A minibinder against a Moraxella Imm8 family immunity protein

A glutamate on one of the target's loops sat beneath the sheet of the starting binder, with side chains from neighbouring strands gathered around it. The target was an Imm8 family immunity protein from Moraxella, possibly a single domain of it, and the binder had 90 residues.

Target sequence: MKAQLKAIIVEEISEALSELHPKPLGEFALDLRLVIGVDGKIGGDDFYLTICTPAYLSQLADECYDVMGCSYLIVNHFDYNKIKQIIERYICYATGDSWYQLAMQIGTFARWEFDNYFENN

Starting binder: SSSNRILERTLVQLKDGSNIILIKLVGDVDEDLEEVLKEEGEDGWKVVKEKKRGGKNVTVLKLVTDEDDDEELEEIAEEAVEVLEKLLSR

Modelled complex:
Amino acid sequence: MKAQLKAIIVEEISEALSELHPKPLGEFALDLRLVIGVDGKIGGDDFYLTICTPAYLSQLADECYDVMGCSYLIVNHFDYNKIKQIIERYICYATGDSWYQLAMQIGTFARWEFDNYFENN
Amino acid sequence: SSSNRILERTLVQLKDGSNIILIKLVGDVDEDLEEVLKEEGEDGWKVVKEKKRGGKNVTVLKLVTDEDDDEELEEIAEEAVEVLEKLLSR
């Protein structure tokens, strides 16, 4: 069973990441909603990832003291094709016999929408 | 205190030629940010997201504009930042 990226939505503007043109110039931070599902099947689950330049995390750490966790992709400048390729590469590393196994592996770099549900079981 | 509470400014251009300014700030604000910015700066700022980071609120403001000059976009963003910094320093 293989995972497939279905969509990348920029949450702040409700647009596909591919619609940014020519690009963010300079410093940026964008919250992404990734739709990821089983390869060859329609639909998927939501996974959340912030793409940003390093200054965003520096500012966040200054204001909040700490930044604990995953789900950041850090780049020096915006490049849609490279960002998409990096995300797809990490998704392709997931292997398993069920969607749950794939989603848990993807969850190590992008927050799965159902992650907190499993802590209560 | 003169602590800086603005986390990031992002300037985005869409394929249709629309320009979008995003401002991310941290802090608890009782006032209507959209109304304050309308009075002191550009009309059309919207709060599009609020979230928690490290126990503090992070708010995302968005302005959609037809202005396409990078220098003018930077000035619009800076004007909004100045208004927000005054409000957050209270």
């Amino acid at each position: 069973m293989k995972a497939q990226l279905k969509a990348i939505i920029v949450e702040e503007i409700s647009e596909a990441l591919s619609e940014l043109h020519p690009k963010p110039l300079g410093e940026f931070a964008l919250d992404l909603r990734l739709v990821i599902g089983v390869d060859g099947k329609i639909g998927g689950d939501d996974f959340y990832l912030t793409i940003c330049t390093p200054a965003y995390l520096s500012q966040l750490a200054d204001e909040c003291y700490d930044v604990m966790g995953c789900s950041y992709l850090i780049v020096n400048h915006f490049d849609y094709n490279k960002i998409k390729q990096i995300i797809e590469r990490y998704i392709c590393y997931a292997t398993g016999d069920s969607w749950y196994q794939l989603a848990m592996q993807i969850g190590t770099f992008a927050r799965w929408e159902f992650d907190n549900y499993f802590e209560n079981n | 205190s003169s602590s800086n509470r603005i986390l990031e400014r992002t300037l985005v251009q869409l394929k249709d030629g629309s320009n979008i300014i995003l401002i991310k700030l941290v802090g608890d604000v009782d006032e209507d940010l959209e109304e304050v910015l309308k009075e002191e700066g550009e009309d059309g700022w919207k709060v599009v997201k609020e979230k928690k980071r490290g126990g503090k609120n992070v708010t995302v403001l968005k302005l959609v504009t037809d202005e396409d000059d990078d220098e003018e976009l930077e000035e619009i963003a800076e004007e909004a930042v100045e208004v927000l910094e005054k409000l957050l320093s209270r």

That glutamate was the target's E12, within an acidic site that also offered exposed backbone and a helical patch around Y56 and L60. Structures and outcomes alike came from computational prediction, and nothing was measured. Each step changed the parent, meaning the best binder so far.

The run began with N4P/K62N. The binder's N4, in a loop, had no steady contact, and K62, on strand 4, grazed target E12 and I13. Predicted affinity declined, and the parent stayed. P4 made no steady contact either, while N62 hydrogen-bonded to the backbone of target E12. Binder K49 lost its salt bridge to target D31, which, with less positive charge near an acidic surface, may have outweighed the new bond.

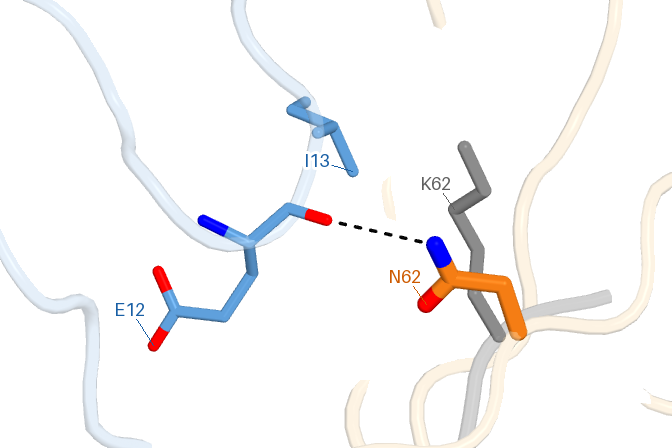
K62N beside target E12 and I13, with the old side chain gray, the new one orange and target residues blue. Only one of the repeated predictions is pictured each time, with dashes for its possible hydrogen bonds; only those that persist from model to model count as bonds in the text.

T10L/Q13I altered strand 1, where T10 lay against target F28 and hydrogen-bonded to the A29 backbone, and Q13 paired backbones with target H21. The complex was predicted to form less readily, and both changes were dropped. L10 only brushed target P24 and L25, I13 packed on target L20, and those hydrogen bonds vanished, as did binder E8's hold on target F28. The strand had probably slipped.

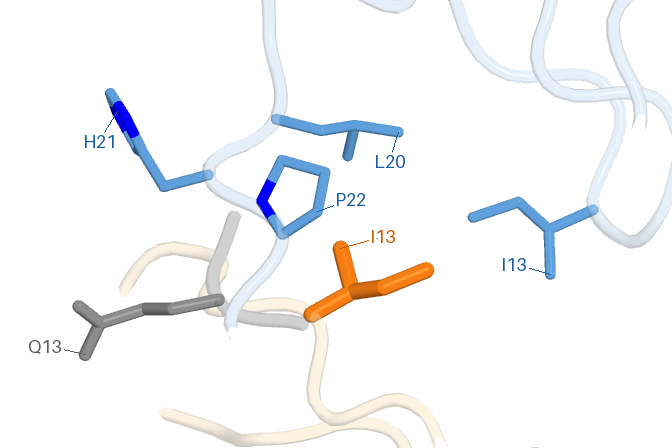
Q13I with target I13, L20, H21 and P22.

Next came R5D/K24Y. R5, on strand 1, skimmed target E63; K24, on strand 2, formed a salt bridge with target E12 and hydrogen-bonded to the A29 backbone. I read the prediction as a probable loss in affinity, so the parent stood. Y24 managed a hydrogen bond to target E12, D5 remained near E63, and binder L7 ceded much of the helical patch to its neighbour I6. Both changes removed positive charge facing carboxylates, a plausible cost.

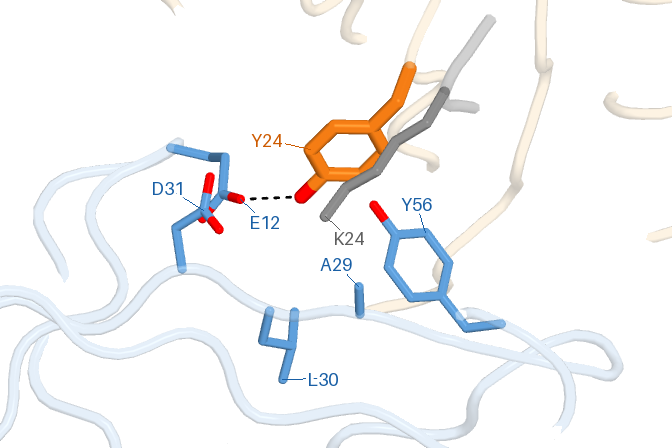
K24Y among target E12, A29, L30, D31 and Y56.

T10D/R53K revisited the threonine on target F28 and A29, along with a strand 3 arginine that lightly touched target T50, L60, C64 and Y72. Modelled affinity fell, and the pair was discarded. Yet D10 kept the threonine's contacts, K53 packed on target L60, and binder K15 gained a salt bridge to target E19 while leaving H21. The contacts offered no clear explanation, though an added carboxylate may suit this site poorly.

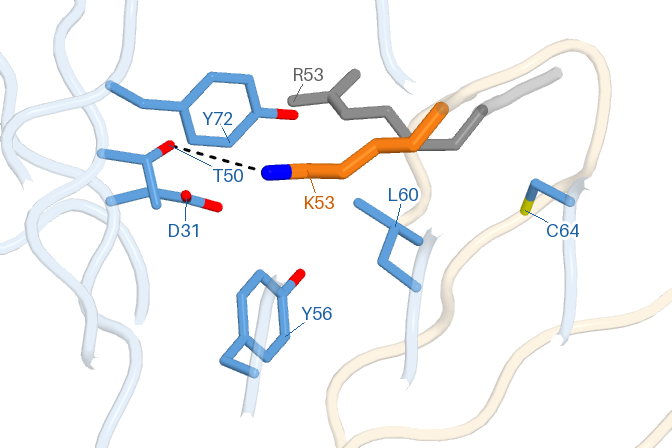
R53K with target D31, T50, Y56, L60, C64 and Y72.

In I20T/G54S, the strand 2 isoleucine had rested on target I13, and the loop glycine had grazed target C64. The modelled complex formed less readily, leaving the parent in place. T20 hardly reached target I13, S54 brushed C64 and D66, and binder L14 came off target L20. A smaller, polar residue at binder position 20 probably loosened this hydrophobic cluster.

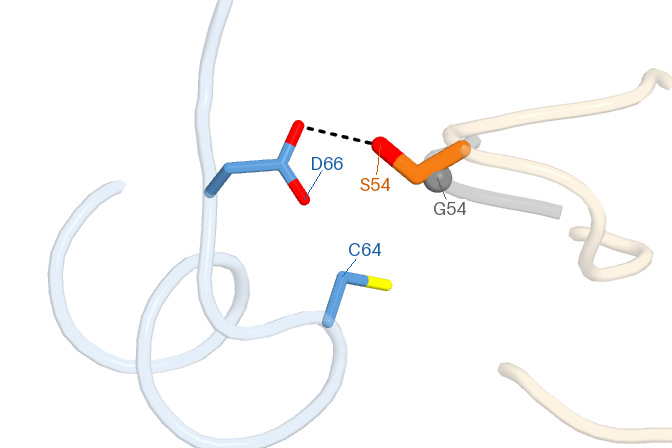
G54S near target C64 and D66.

K49R/K56R exchanged strand 3's K49, bridged to target D31, and strand 4's K56, which packed on target E63 and C64 and hydrogen-bonded to the E63 backbone. There was probably no real difference in predicted affinity, and the parent was retained. R49 had no steady contact, and R56 kept only target C64. Perhaps preserving the charge mattered more than those particular bonds.

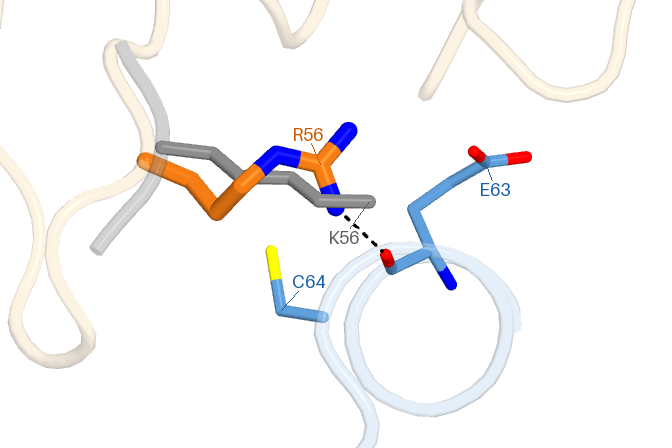
K56R beside target E63 and C64.

R9T/L22R replaced R9, on strand 1 and only just in reach of target E27, and L22, on strand 2 and packed against target E12 and I13. Predicted affinity dropped steeply, and neither change survived. The binder could no longer be placed with confidence. I suspect the long, charged arginine fitted badly in the leucine's hydrophobic seat, though R9T could have contributed.

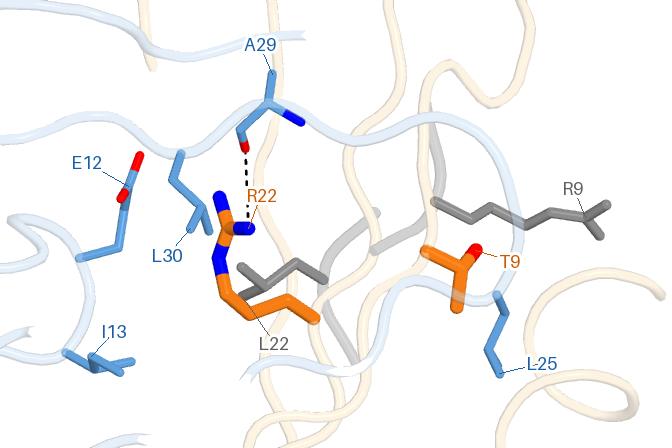
L22R, made with R9T, and target E12, I13, L25, A29 and L30.

L14I/K15Y addressed the end of strand 1. L14 packed on target E15 and L20; K15, in the following loop, hydrogen-bonded to the backbones of target S18 and E19 and lay on E19 and H21. The complex was predicted to form far less readily, and the parent stayed. I14 merely grazed target E19, and Y15 packed there without either hydrogen bond. This end had apparently lost its anchorage.

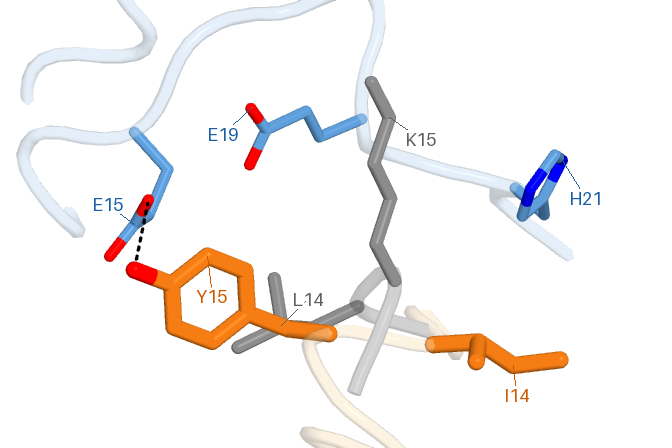
K15Y and L14I near target E15, E19 and H21, with the old binder laid onto the new pose.

T10L/V60R changed the threonine on target F28 and A29 together with a strand 4 valine packed against target E12. My reading was a large loss in predicted affinity, and the pair was set aside. No reliable binding position emerged. Leucine at position 10 had already accompanied a decline, and arginine, despite its complementary charge, may have crowded the space around target E12.

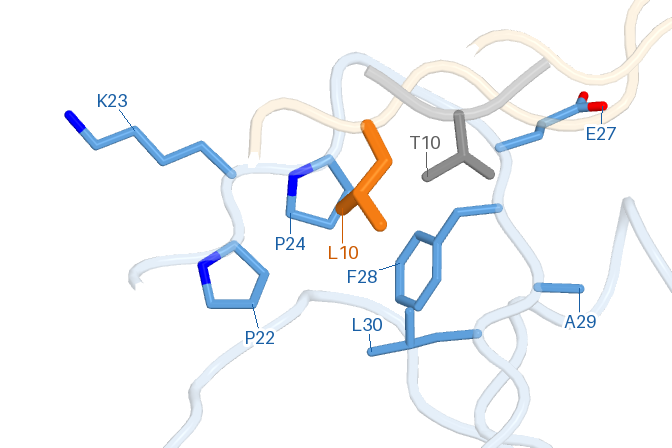
T10L with target P22, K23, P24, E27, F28, A29 and L30.

R9I/K51A took out the arginine grazing target E27 and a strand 3 lysine bridged to target D31. Predicted affinity improved, and this became the parent. I9 still only grazed target E27, A51 had no steady contact, and binder K15 left target H21, so the contacts did not explain the gain. Isoleucine's preference for strands may have helped; the K51 bridge, at least, was dispensable here.

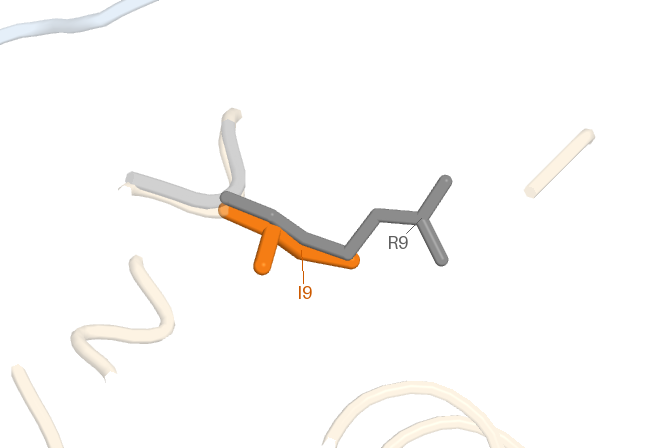
R9I, with no target residue close enough to be drawn.

On that parent came R5K/E8S, both in strand 1. R5 skimmed target E63, while E8 packed on target F28 and Y56, hydrogen-bonded to the F28 backbone and sat close to the like-charged E27. The modelled complex formed more readily, and both changes were carried forward. K5 packed on target E63, and S8 kept only Y56. Relieving the repulsion plausibly repaid the lost bond, although either change could have been responsible.

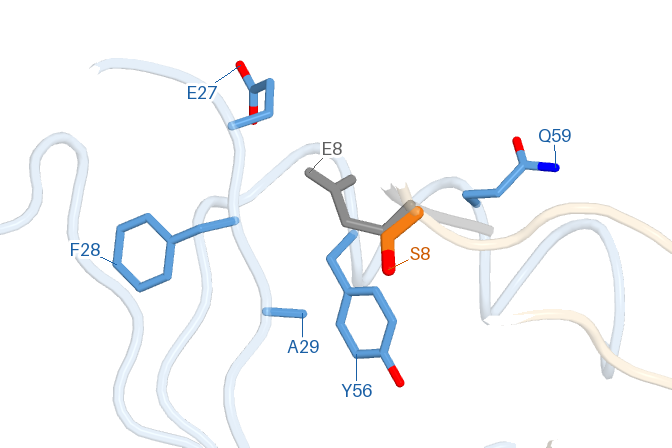
E8S among target E27, F28, A29, Y56 and Q59.

K56R/D68L altered the lysine on target C64 and the E63 backbone, plus a loop aspartate just touching target K23. The prediction pointed to a probable loss in affinity, and the parent stood. R56 reproduced the lysine's contacts, and L68 still grazed target K23. Since K56R had earlier been part of a neutral pair, I lean toward lost attraction between binder D68 and target K23 as the cause.

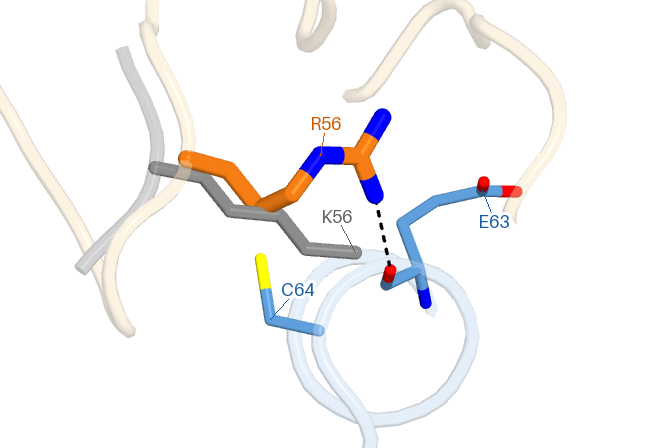
K56R with target E63 and C64.

In L11Q/V26Y, the strand 1 leucine had brushed target K23 and P24, and the strand 2 valine had packed on target E63. Computed affinity held about level, so the parent was kept. Q11 grazed target L25, and Y26 covered both E63 and C64. Binder T10, V12 and R53 gained packing, but K56 lost its contacts, suggesting an even trade.

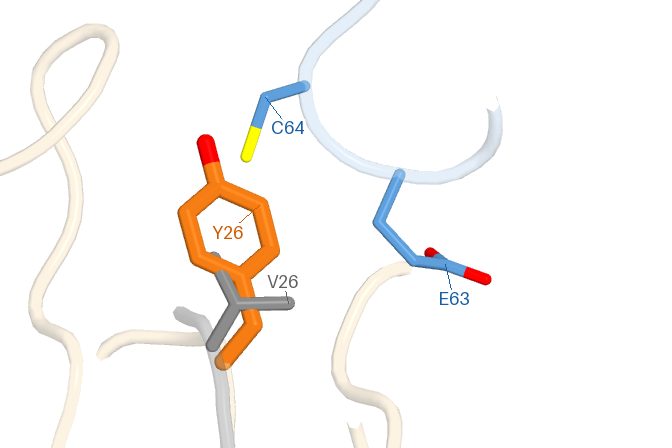
V26Y against target E63 and C64.

I6T/K15L changed a strand 1 residue whose backbone hydrogen-bonded to target Q59, and the lysine holding target S18, E19 and H21. The complex was predicted to form less readily, and the pair was dropped. T6 kept its bond. L15 preserved backbone pairing and packing with target E19 but lost S18 and H21, so the missing lysine, with its charge and hydrogen-bonding tip, seemed the likelier cause.

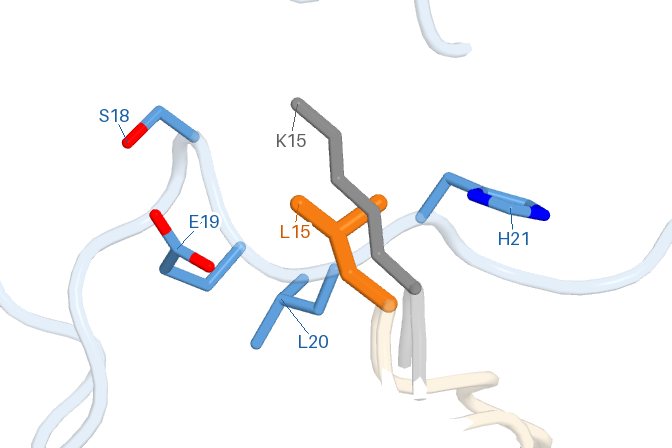
K15L with target S18, E19, L20 and H21.

L22V/K24M altered strand 2, where L22 packed on target E12 and I13, and K24 now bridged both E12 and D31 while bonding to the A29 backbone. I read this as a large predicted loss in affinity, and the parent remained. V22 kept the leucine's partners, but M24 could only pack on target E12 and A29, and binder T10 left target F28 and A29 for P24. Losing the amine between the carboxylates probably unsettled the interface.

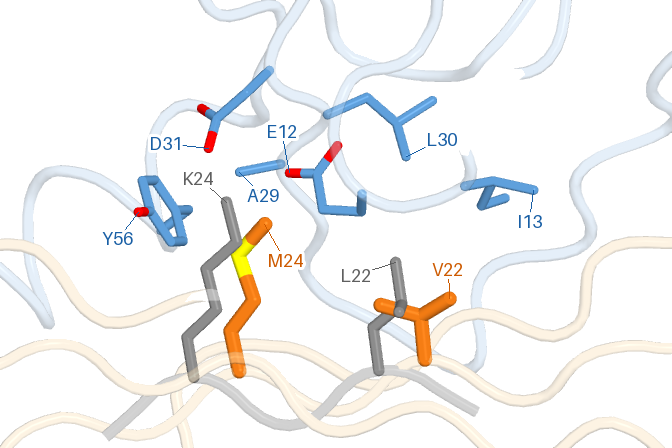
K24M and L22V among target E12, I13, A29, L30, D31 and Y56.

L7F/K15F replaced the strand 1 leucine nestled among target Y56, Q59, L60 and E63, and again the lysine on target S18, E19 and H21. Modelled affinity fell sharply, and neither change was kept. F7 reached only target Y56 and Q59, and F15 only E19. Binder I9 paired with target L25, while I6 and T10 lost their hydrogen bonds. The bulkier ring at position 7 may have shifted the strand, compounding the loss of the lysine.

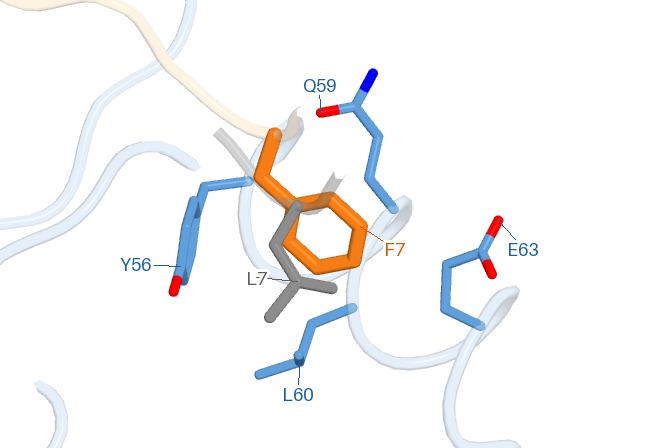
L7F against target Y56, Q59, L60 and E63.

The best design overall carried R5K/E8S/R9I/K51A and was predicted to bind far better than the start, with a confidently modelled interface.

Final binder: SSSNKILSITLVQLKDGSNIILIKLVGDVDEDLEEVLKEEGEDGWKVVKEAKRGGKNVTVLKLVTDEDDDEELEEIAEEAVEVLEKLLSR

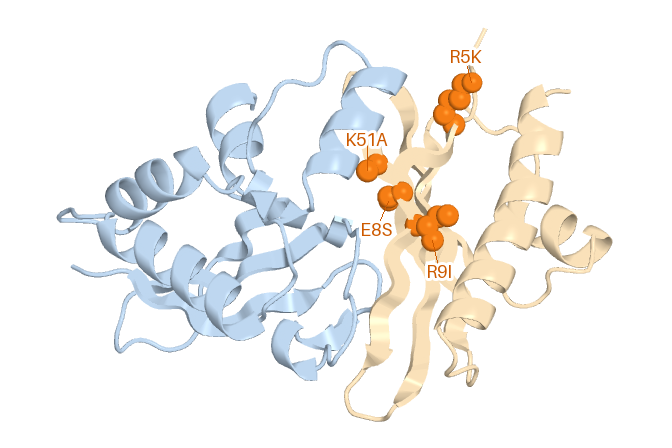
The final complex, target pale blue and binder pale orange, with side chains that differ from the start as orange spheres.

Because changes came in pairs, preferences at single positions remained inferences. The predictions favored a first strand held along its length: leucine at binder position 7 on the target's Y56 and L60 patch, threonine at 10 on target F28 and A29, Q13 pairing with the target H21 and K23 backbones, and L14 on target L20. Lysine was favored at binder position 15, beside target S18 and E19, and at 24, between target E12 and D31; every pair that replaced either lysine fared worse.

Around target E12 and I13, the predictions favored aliphatic side chains, namely binder I20, L22 and V60, with salt bridges nearby from binder K49 and R53 to target D31. They also favored a small neutral residue at binder position 8, near target E27, and keeping binder D68 and D70 near target K23. They argued against new carboxylates on strand 1, arginine at binder positions 22 or 60, leucine at 10, and aromatic rings at 7, 15 or 24.